Editing a nanobody against a lipoyl-binding domain-containing protein

The target was a lipoyl-binding domain-containing protein from Thermodesulfobacteriota.

Target sequence: MITLIQVPRHAAGLMNRVPKKIRRIILIEWLKKDGEPVDDGEPVVVLNTVKASIEMVSEASGHTFHLLKVGDRVVVGDILGVVADNRAEFLEYKKHNLNNLV

Starting nanobody, numbered sequentially along the chain: QVQLVESGGGLVQAGGSLRLSCAASGFISNIRVMGWYRQAPGKEREFVAAIDLISRSLYYADSVKGRFTISRDNAKNTVYLQMNSLKPEDTAVYYCAVSTENIWDFFERATYWGQGTQVTVSS

The two are predicted to dock like this:
């Protein structure tokens, strides 16, 4: 089963009082390596907004697979990676979602 | 309607650790976000850390990321702030705060505030 690791809608709200010129969200850290096992509720990725760092937890158990890399600028709704049962499931996801190649 | 009781403040040497606790009571069913602010003398109150009790996402000010960890117990009425590698700049009154709305409203204005606990970091 594929569970998305996706930039949350709340990240935009954290920047409401930040001047537009400097607003940004950056993927600053993966807390799980590509392919590493992860449990439900375990921290997986860190985003930085101008106002705060957001440490997101996994909403499923499985293996963490990266789609974006540290340093990438992102926007609400971007898929950073997935939690999948295994690499074969992840590769099948990627095959069907080619427009997520960045 | 919600009472917040902080504990765990004190005097600690630089490089040391301290663990703050905040217990919530009263009408707690609507609490969505719990977290910490701090205020040093002559400075504005600033965000430190928060946890969204629904998404479980953790939020940290850049000045504390990697040194402080926010967590909660299984009852979800109590949050902790583990403060490691403390610096003199961390000296402040630490306030527990909650919001009954999303994390967005926590950053704008928290709904309830504790009385604060003093943390003093000596060099």
């Amino acid at each position: 089963m594929i569970t998305l690791i996706q930039v949350p809608r709340h990240a935009a709200g954290l920047m409401n009082r930040v001047p537009k010129k400097i607003r940004r969200i950056i993927l600053i850290e993966w807390l799980k390596k590509d392919g590493e096992p992860v449990d439900d509720g375990e921290p997986v990725v860190v985003l930085n907004t101008v106002k705060a760092s957001i440490e997101m937890v996994s909403e499923a158990s499985g293996h963490t697979f990266h789609l974006l890399k540290v340093g990438d600028r992102v926007v609400v709704g971007d898929i950073l990676g997935v939690v999948a049962d295994n690499r074969a499931e992840f590769l099948e996801y990627k095959k069907h979602n080619l427009n997520n190649l960045v | 309607q919600v009472q917040l009781v902080e504990s765990g403040g004190g005097l600690v040497q630089a490089g040391g650790s301290l663990r703050l606790s905040c217990a919530a009571s009263g009408f707690i069913s609507n609490i969505r976000v719990m977290g910490w602010y701090r205020q040093a003398p002559g400075k504005e109150r600033e965000f430190v850390a928060a946890i969204d009790l629904i998404s479980r996402s953790l939020y940290y000010a850049d000045s504390v990321k990697g040194r402080f960890t926010i967590s909660r117990d299984n009852a979800k009425n109590t949050v902790y702030l583990q403060m490691n590698s403390l610096k003199p700049e961390d000296t402040a009154v630490y306030y527990c705060a909650v919001s009954t709305e999303n994390i967005w409203d926590f950053f704008e204005r928290a709904t309830y505030w504790g009385q604060g606990t003093q943390v003093t970091v000596s060099s």

All structures and binding effects described here were computed, not measured.

The first step, L58D, was predicted to make the binder bind the target far worse. Leu58, in the binder's CDR2, had packed against the target's Glu55 and shared a backbone hydrogen bond with it. The aspartate variant could not be placed with confidence, possibly because its negative charge was repelled by that glutamate. The starting design remained the incumbent, the best design so far.

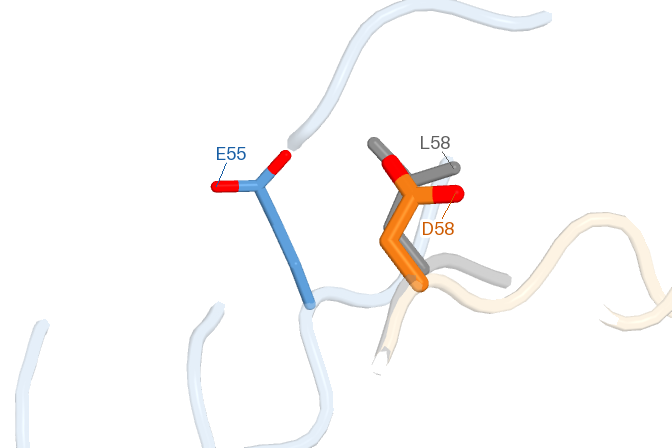
L58D beside the target's Glu55, with the old side chain in gray, the new one in orange and target residues in blue. Only one of the repeated predictions is pictured each time, with dashes for its possible hydrogen bonds; only those that persist from model to model count as bonds in the text.

Y59E yielded a binder expected to grip the target much less firmly than the incumbent. Tyr59 of CDR2 had rested on the target's Leu14, in a helix, and Ile54, in a strand. Glutamate gave no reliable pose, probably because a charged side chain was a poor substitute for a broad ring against these greasy residues. The edit was dropped.

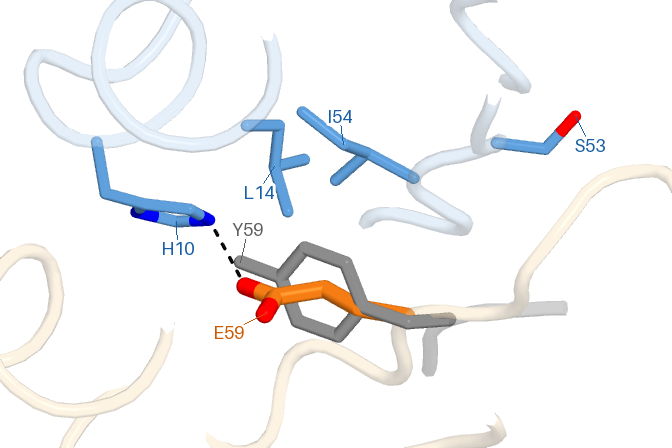
Y59E with the target's His10, Leu14, Ser53 and Ile54.

The R56K variant was modelled as binding far less tightly than the incumbent and was discarded. Arg56 in CDR2 had formed a salt bridge with the target's Asp40 and packed on Val57. Lysine kept the charge, but lost the bridge and only grazed Val57. The position seemed to need arginine's longer reach and flat guanidinium group.

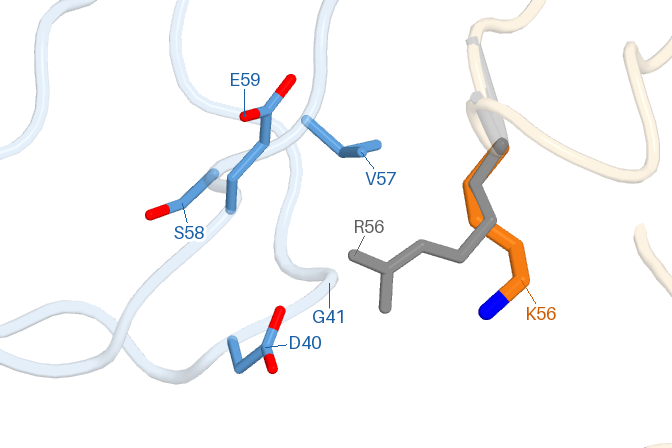
R56K with the target's Asp40, Gly41, Val57, Ser58 and Glu59.

F107R made the predicted binding much worse. Phe107, in the binder's CDR3, had lain against the target's Leu14, the same residue that Tyr59 touched. With arginine, no dependable complex emerged. Trading a nonpolar ring for a charge probably spoiled this hydrophobic cluster, and Phe107 stayed.

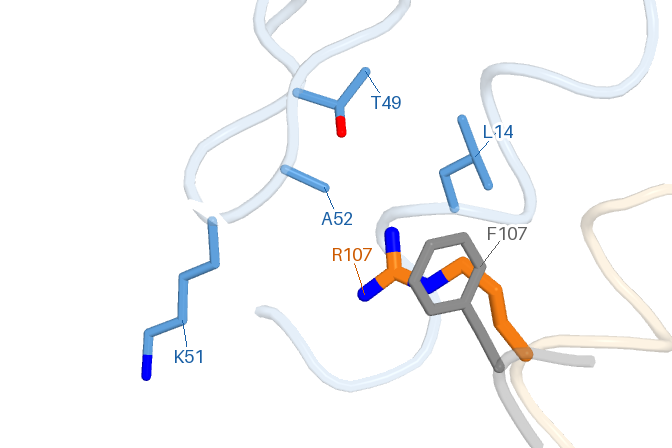
F107R with the target's Leu14, Thr49, Lys51 and Ala52.

Together, N102Q and W104H yielded a binder predicted to grip about as firmly as the incumbent. In CDR3, Asn102 had only brushed the target's His10, while Trp104 had packed on Gly13 and Asn16. Neither replacement held a lasting contact. However, the binder's Phe107 now reached Gly13, and its Asp62 gained a backbone hydrogen bond with the target's Lys51, which may have offset the loss. The pair was not kept.

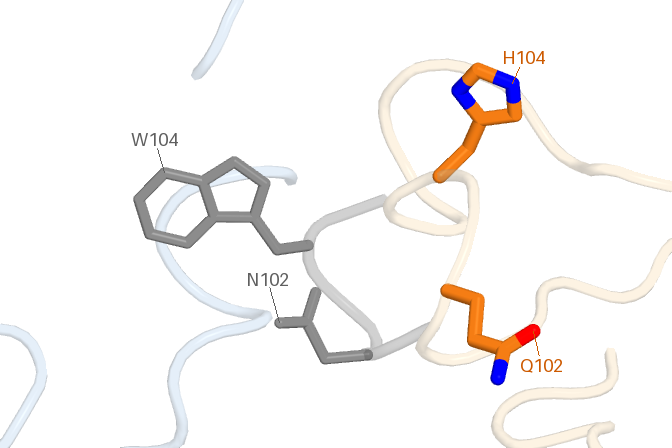
N102Q and W104H, with the old binder laid onto the new pose and no target residue near enough to draw.

The Y59L variant was computed to bind far less tightly than the incumbent. Leucine preserved the hydrophobic character that Tyr59 had offered the target's Leu14 and Ile54, yet the complex became uncertain. Greasiness alone was apparently insufficient, and the size and flat shape of the ring probably mattered too. The incumbent stood.

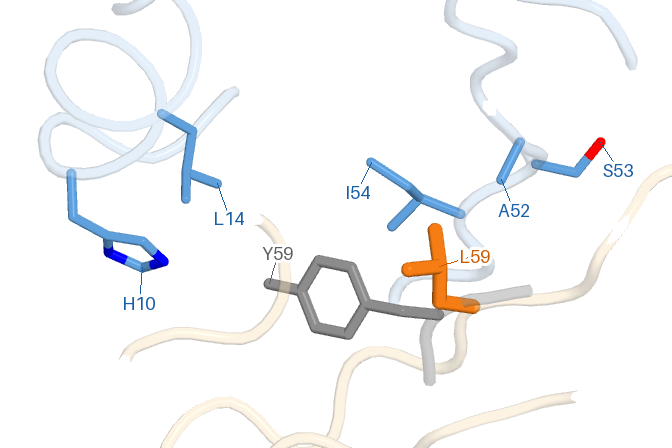
Y59L with the target's His10, Leu14, Ala52, Ser53 and Ile54.

Y59R was also predicted to make binding far worse and was rejected. Arginine is long and has a flat tip, but it produced no trustworthy pose in place of tyrosine's packing on the target's Leu14 and Ile54. A positive charge appeared to suit this nonpolar patch no better than a negative one had.

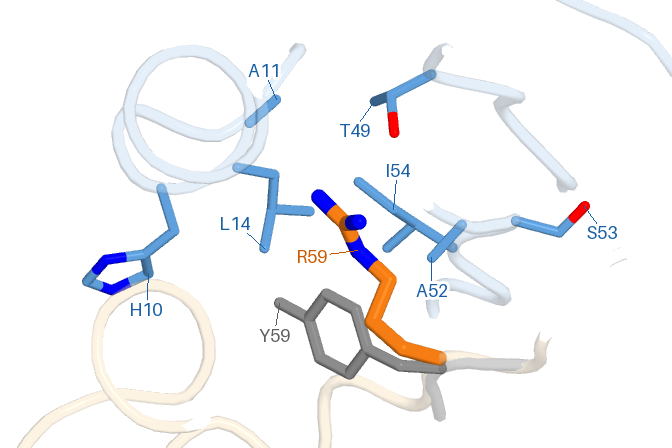
Y59R laid onto the earlier design's pose, with target residues including His10, Leu14 and Ile54.

Combining R56I and S57R yielded a binder expected to hold the target much less firmly than the incumbent. Isoleucine could not reproduce Arg56's salt bridge with the target's Asp40. Next door in CDR2, Ser57 had only skimmed the target's Ile54, Glu55 and Met56. The variant had no convincing pose, and this step could not divide the blame between the edits. Both were dropped.

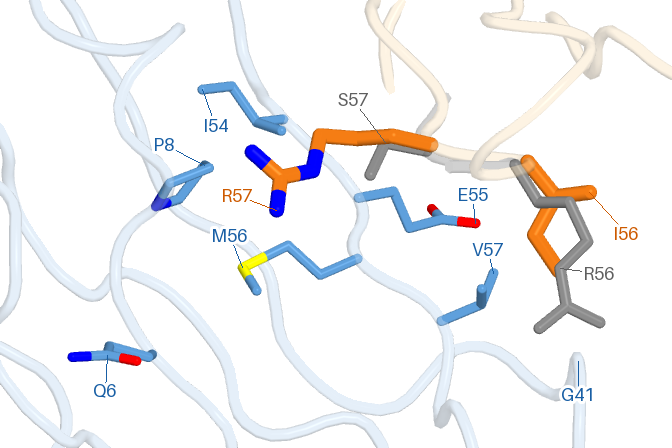
R56I and S57R laid onto the earlier design's pose, with target residues including Pro8, Ile54, Glu55, Met56 and Val57.

The variant with S57R alone was predicted to bind far less tightly than the incumbent. Even with Arg56 intact, replacing serine's light touch with arginine left the binding pose unresolved. A long, charged side chain may have been hard to accommodate beside the target's nonpolar Ile54 and Met56. Ser57 remained.

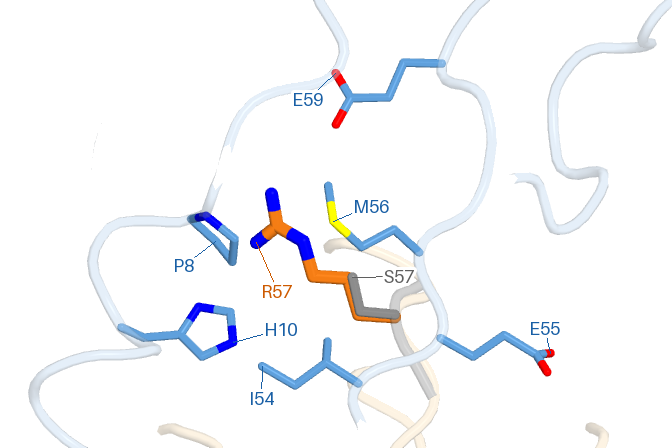
S57R with target residues including Pro8, Ile54, Glu55 and Met56.

R56F made the modelled binding much worse and was set aside. Phenylalanine might in principle have packed on the target's Val57 as arginine had, but it had no charge to offer Asp40, and the complex could not be modelled reliably. As with lysine, the loss of the salt bridge was the likely cost.

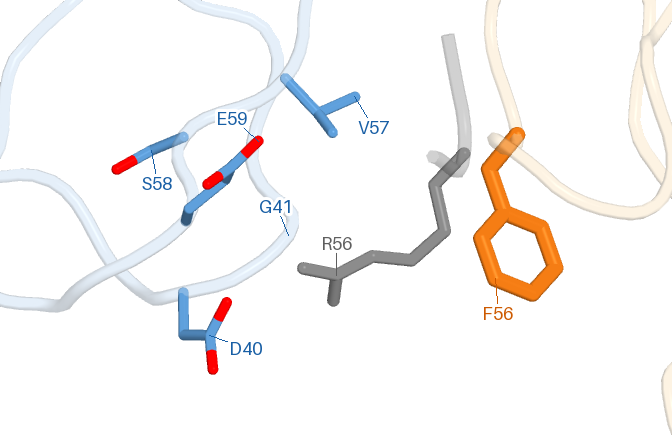
R56F with the target's Asp40, Gly41, Val57, Ser58 and Glu59.

R56G with L58I yielded a binder whose predicted grip was far weaker than the incumbent's. Glycine removed the side chain that had reached the target's Asp40 and Val57, while isoleucine changed the branching of the residue beside Glu55. No credible pose resulted. Losing Arg56 could have been enough, so the effect of L58I stayed unknown. Neither edit was kept.

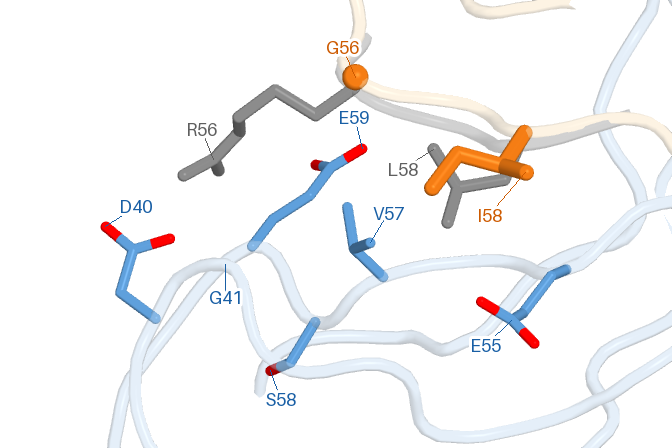
R56G and L58I with target residues including Asp40, Glu55 and Val57.

The variant carrying L58K and N102G was predicted to bind more tightly than the incumbent. Lys58 kept the backbone hydrogen bond with the target's Glu55, though not leucine's packing, and Gly102 gave up a faint touch on His10. These contacts did not explain the gain. A positive charge near Glu55 may have helped, in keeping with the aspartate result, but no salt bridge appeared and neither edit was tried alone. This variant became the incumbent.

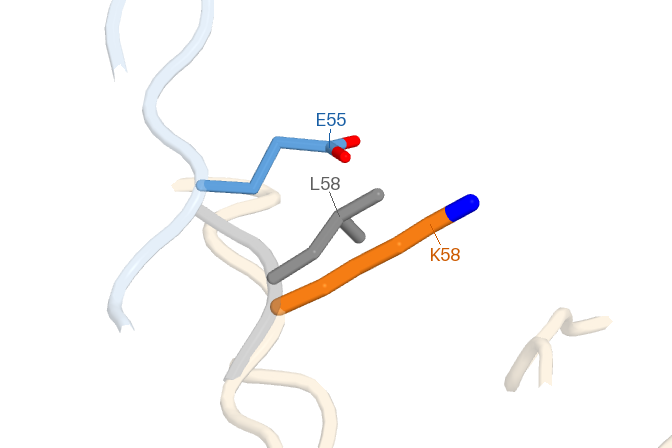
L58K beside the target's Glu55.

S57Y made the new incumbent bind better still in the prediction. Where serine had made only glancing contacts, tyrosine packed on the target's Pro8, Ile54, Met56 and Val57, and the binder's Lys58 now packed on Glu55 as well. The ring probably covered a nonpolar surface that serine was too small to fill and arginine too polar to suit. The edit was carried forward with L58K and N102G.

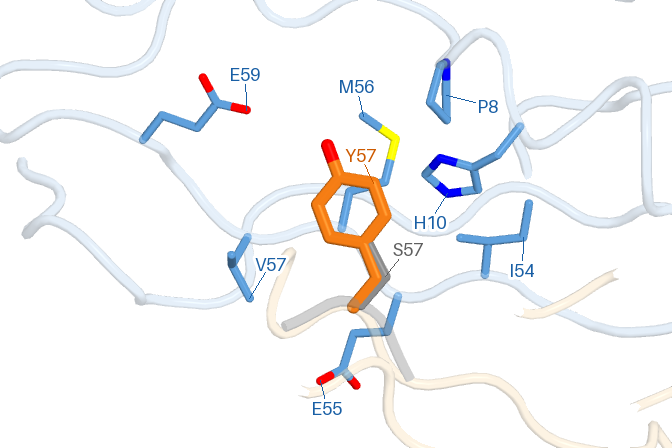
S57Y with target residues including Pro8, Ile54, Met56 and Val57.

R32K with Y57F yielded a binder expected to grip about as firmly as the incumbent. Position 32, in CDR1, had no stable target contact with either side chain. Phe57 packed on the same target residues as Tyr57, suggesting that the ring mattered more than the hydroxyl. In CDR3, Ile103 shifted from the target's Leu14 to His10, and Phe107 picked up Ala52. The incumbent was retained.

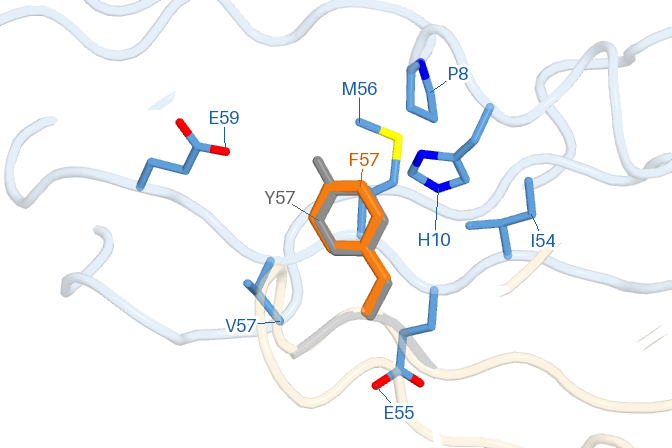
Y57F with target residues including Pro8, Ile54, Met56 and Val57.

The R109N variant was computed to bind about as tightly as the incumbent and was not adopted. Although it belonged to CDR3, neither Arg109 nor its replacement engaged the target consistently, which probably explained why removing the charge mattered so little.

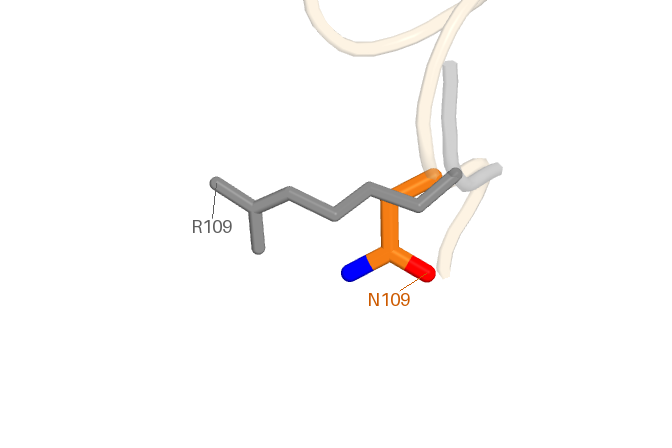
R109N, with no target residue near enough to draw.

I28T made no clear difference to predicted binding. This CDR1 position stayed out of steady contact whether it held nonpolar isoleucine or polar threonine. Elsewhere, the binder's Ile103 gained packing on the target's His10 and its Lys65 lost packing on Val46, with no evident net effect. The incumbent kept Ile28.

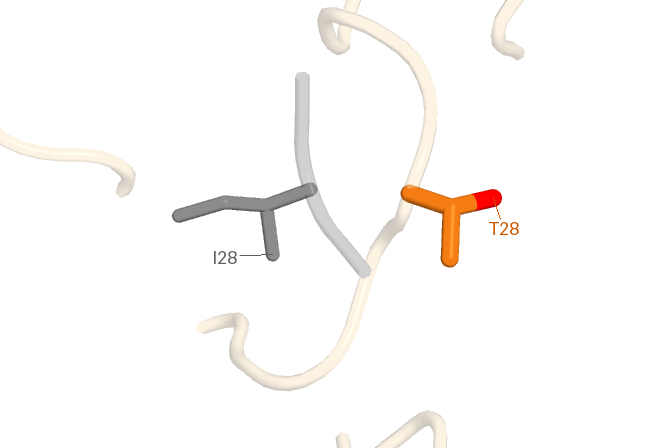
I28T, with the old binder laid onto the new pose and no target residue near enough to draw.

Y59D yielded a binder predicted to grip far less firmly than the incumbent and was discarded. Short, charged aspartate was ill suited to replace a ring lying on the target's Leu14 and Ile54, and no reliable pose was found. The improvements at neighbouring positions had apparently not made Tyr59 dispensable.

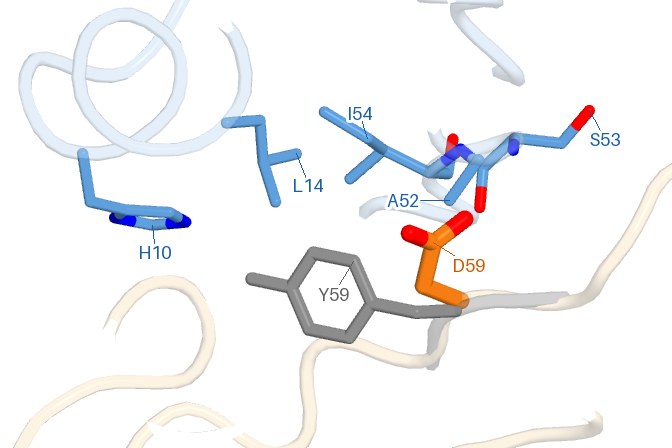
Y59D laid onto the earlier design's pose, with target residues including His10, Leu14 and Ile54.

The variant combining Y57S and F107K was modelled as binding much less tightly than the incumbent. Serine reduced the packing at position 57 to light touches, while Lys107 lost phenylalanine's contacts with the target's Leu14 and Lys51. The binder shifted: its Asp62 gained contacts with Lys51 and Ala52, but its Lys58, Lys65 and Ile103 all lost packing. Reversing S57Y and placing a charge at position 107 probably both contributed, and neither was kept.

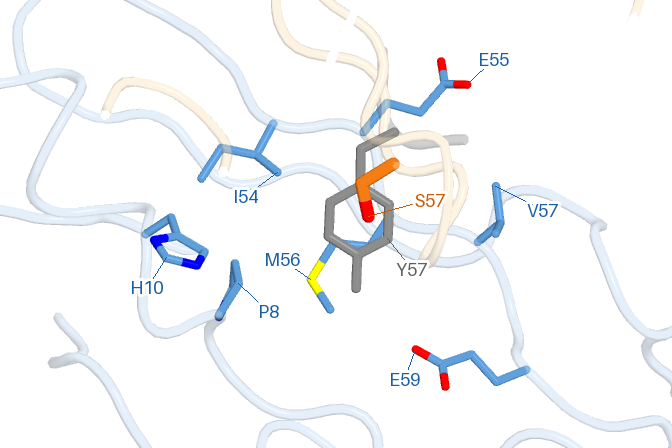
Y57S with target residues including Pro8, Ile54, Met56 and Val57.

R56K with Y59H made predicted binding far worse. Lys56 again missed the target's Asp40 and scarcely reached Val57. His59 kept the packing on Ile54 and formed a hydrogen bond with the target's His10, but lost Leu14, while the binder's Ile103 gained packing on His10. Since R56K had been very costly alone, histidine's own effect could not be judged. The pair was rejected.

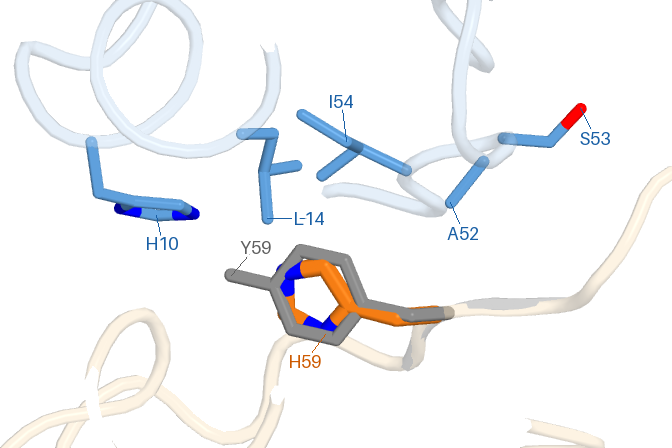
Y59H with the target's His10, Leu14, Ala52, Ser53 and Ile54.

The best design overall carried S57Y, L58K and N102G. It was predicted to bind far better than the starting nanobody, with a confidently modelled interface.

Final sequence: QVQLVESGGGLVQAGGSLRLSCAASGFISNIRVMGWYRQAPGKEREFVAAIDLISRYKYYADSVKGRFTISRDNAKNTVYLQMNSLKPEDTAVYYCAVSTEGIWDFFERATYWGQGTQVTVSS

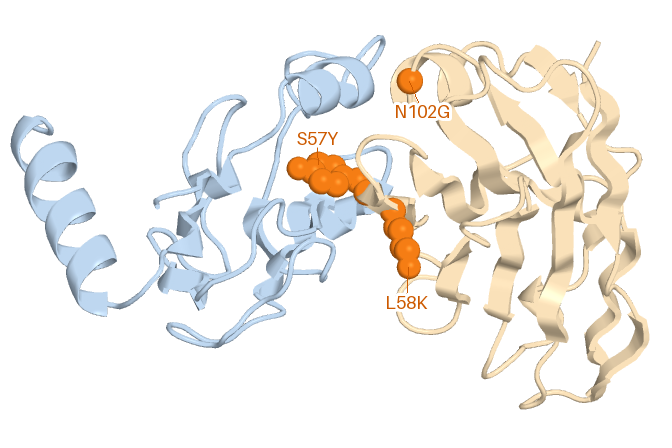
The whole final complex, with the target in pale blue, the binder in pale orange and the side chains that differ from the start as orange spheres.

The predictions favored a binder whose CDR2 lay along the target strand from Ser53 to Val57, held by backbone hydrogen bonds from binder positions 58 and 60. They favored arginine at position 56 to reach the target's Asp40, and an aromatic ring at 57 to cover Pro8, Ile54, Met56 and Val57. Lysine suited position 58 beside Glu55, although its benefit was never separated from N102G. Tyrosine at 59 and phenylalanine at 107 were preferred against the hydrophobic patch around the target's Leu14.

Other binder residues completed the modelled interface. In CDR3, Ile103 packed on Leu14 and Trp104 on Gly13, though the tryptophan appeared replaceable. In the framework, which was never edited, Asp62 hydrogen-bonded to the target's Asn48, and Lys65 formed a salt bridge with Glu29 and packed on Val46 and Ser53.

The predictions argued against replacing Arg56, even with lysine, against a negative charge at 58, against charged side chains at 57, 59 or 107, and against trading the ring at 59 for leucine. The edits tried at positions 28, 32 and 109, away from the contact surface, offered no computed gain.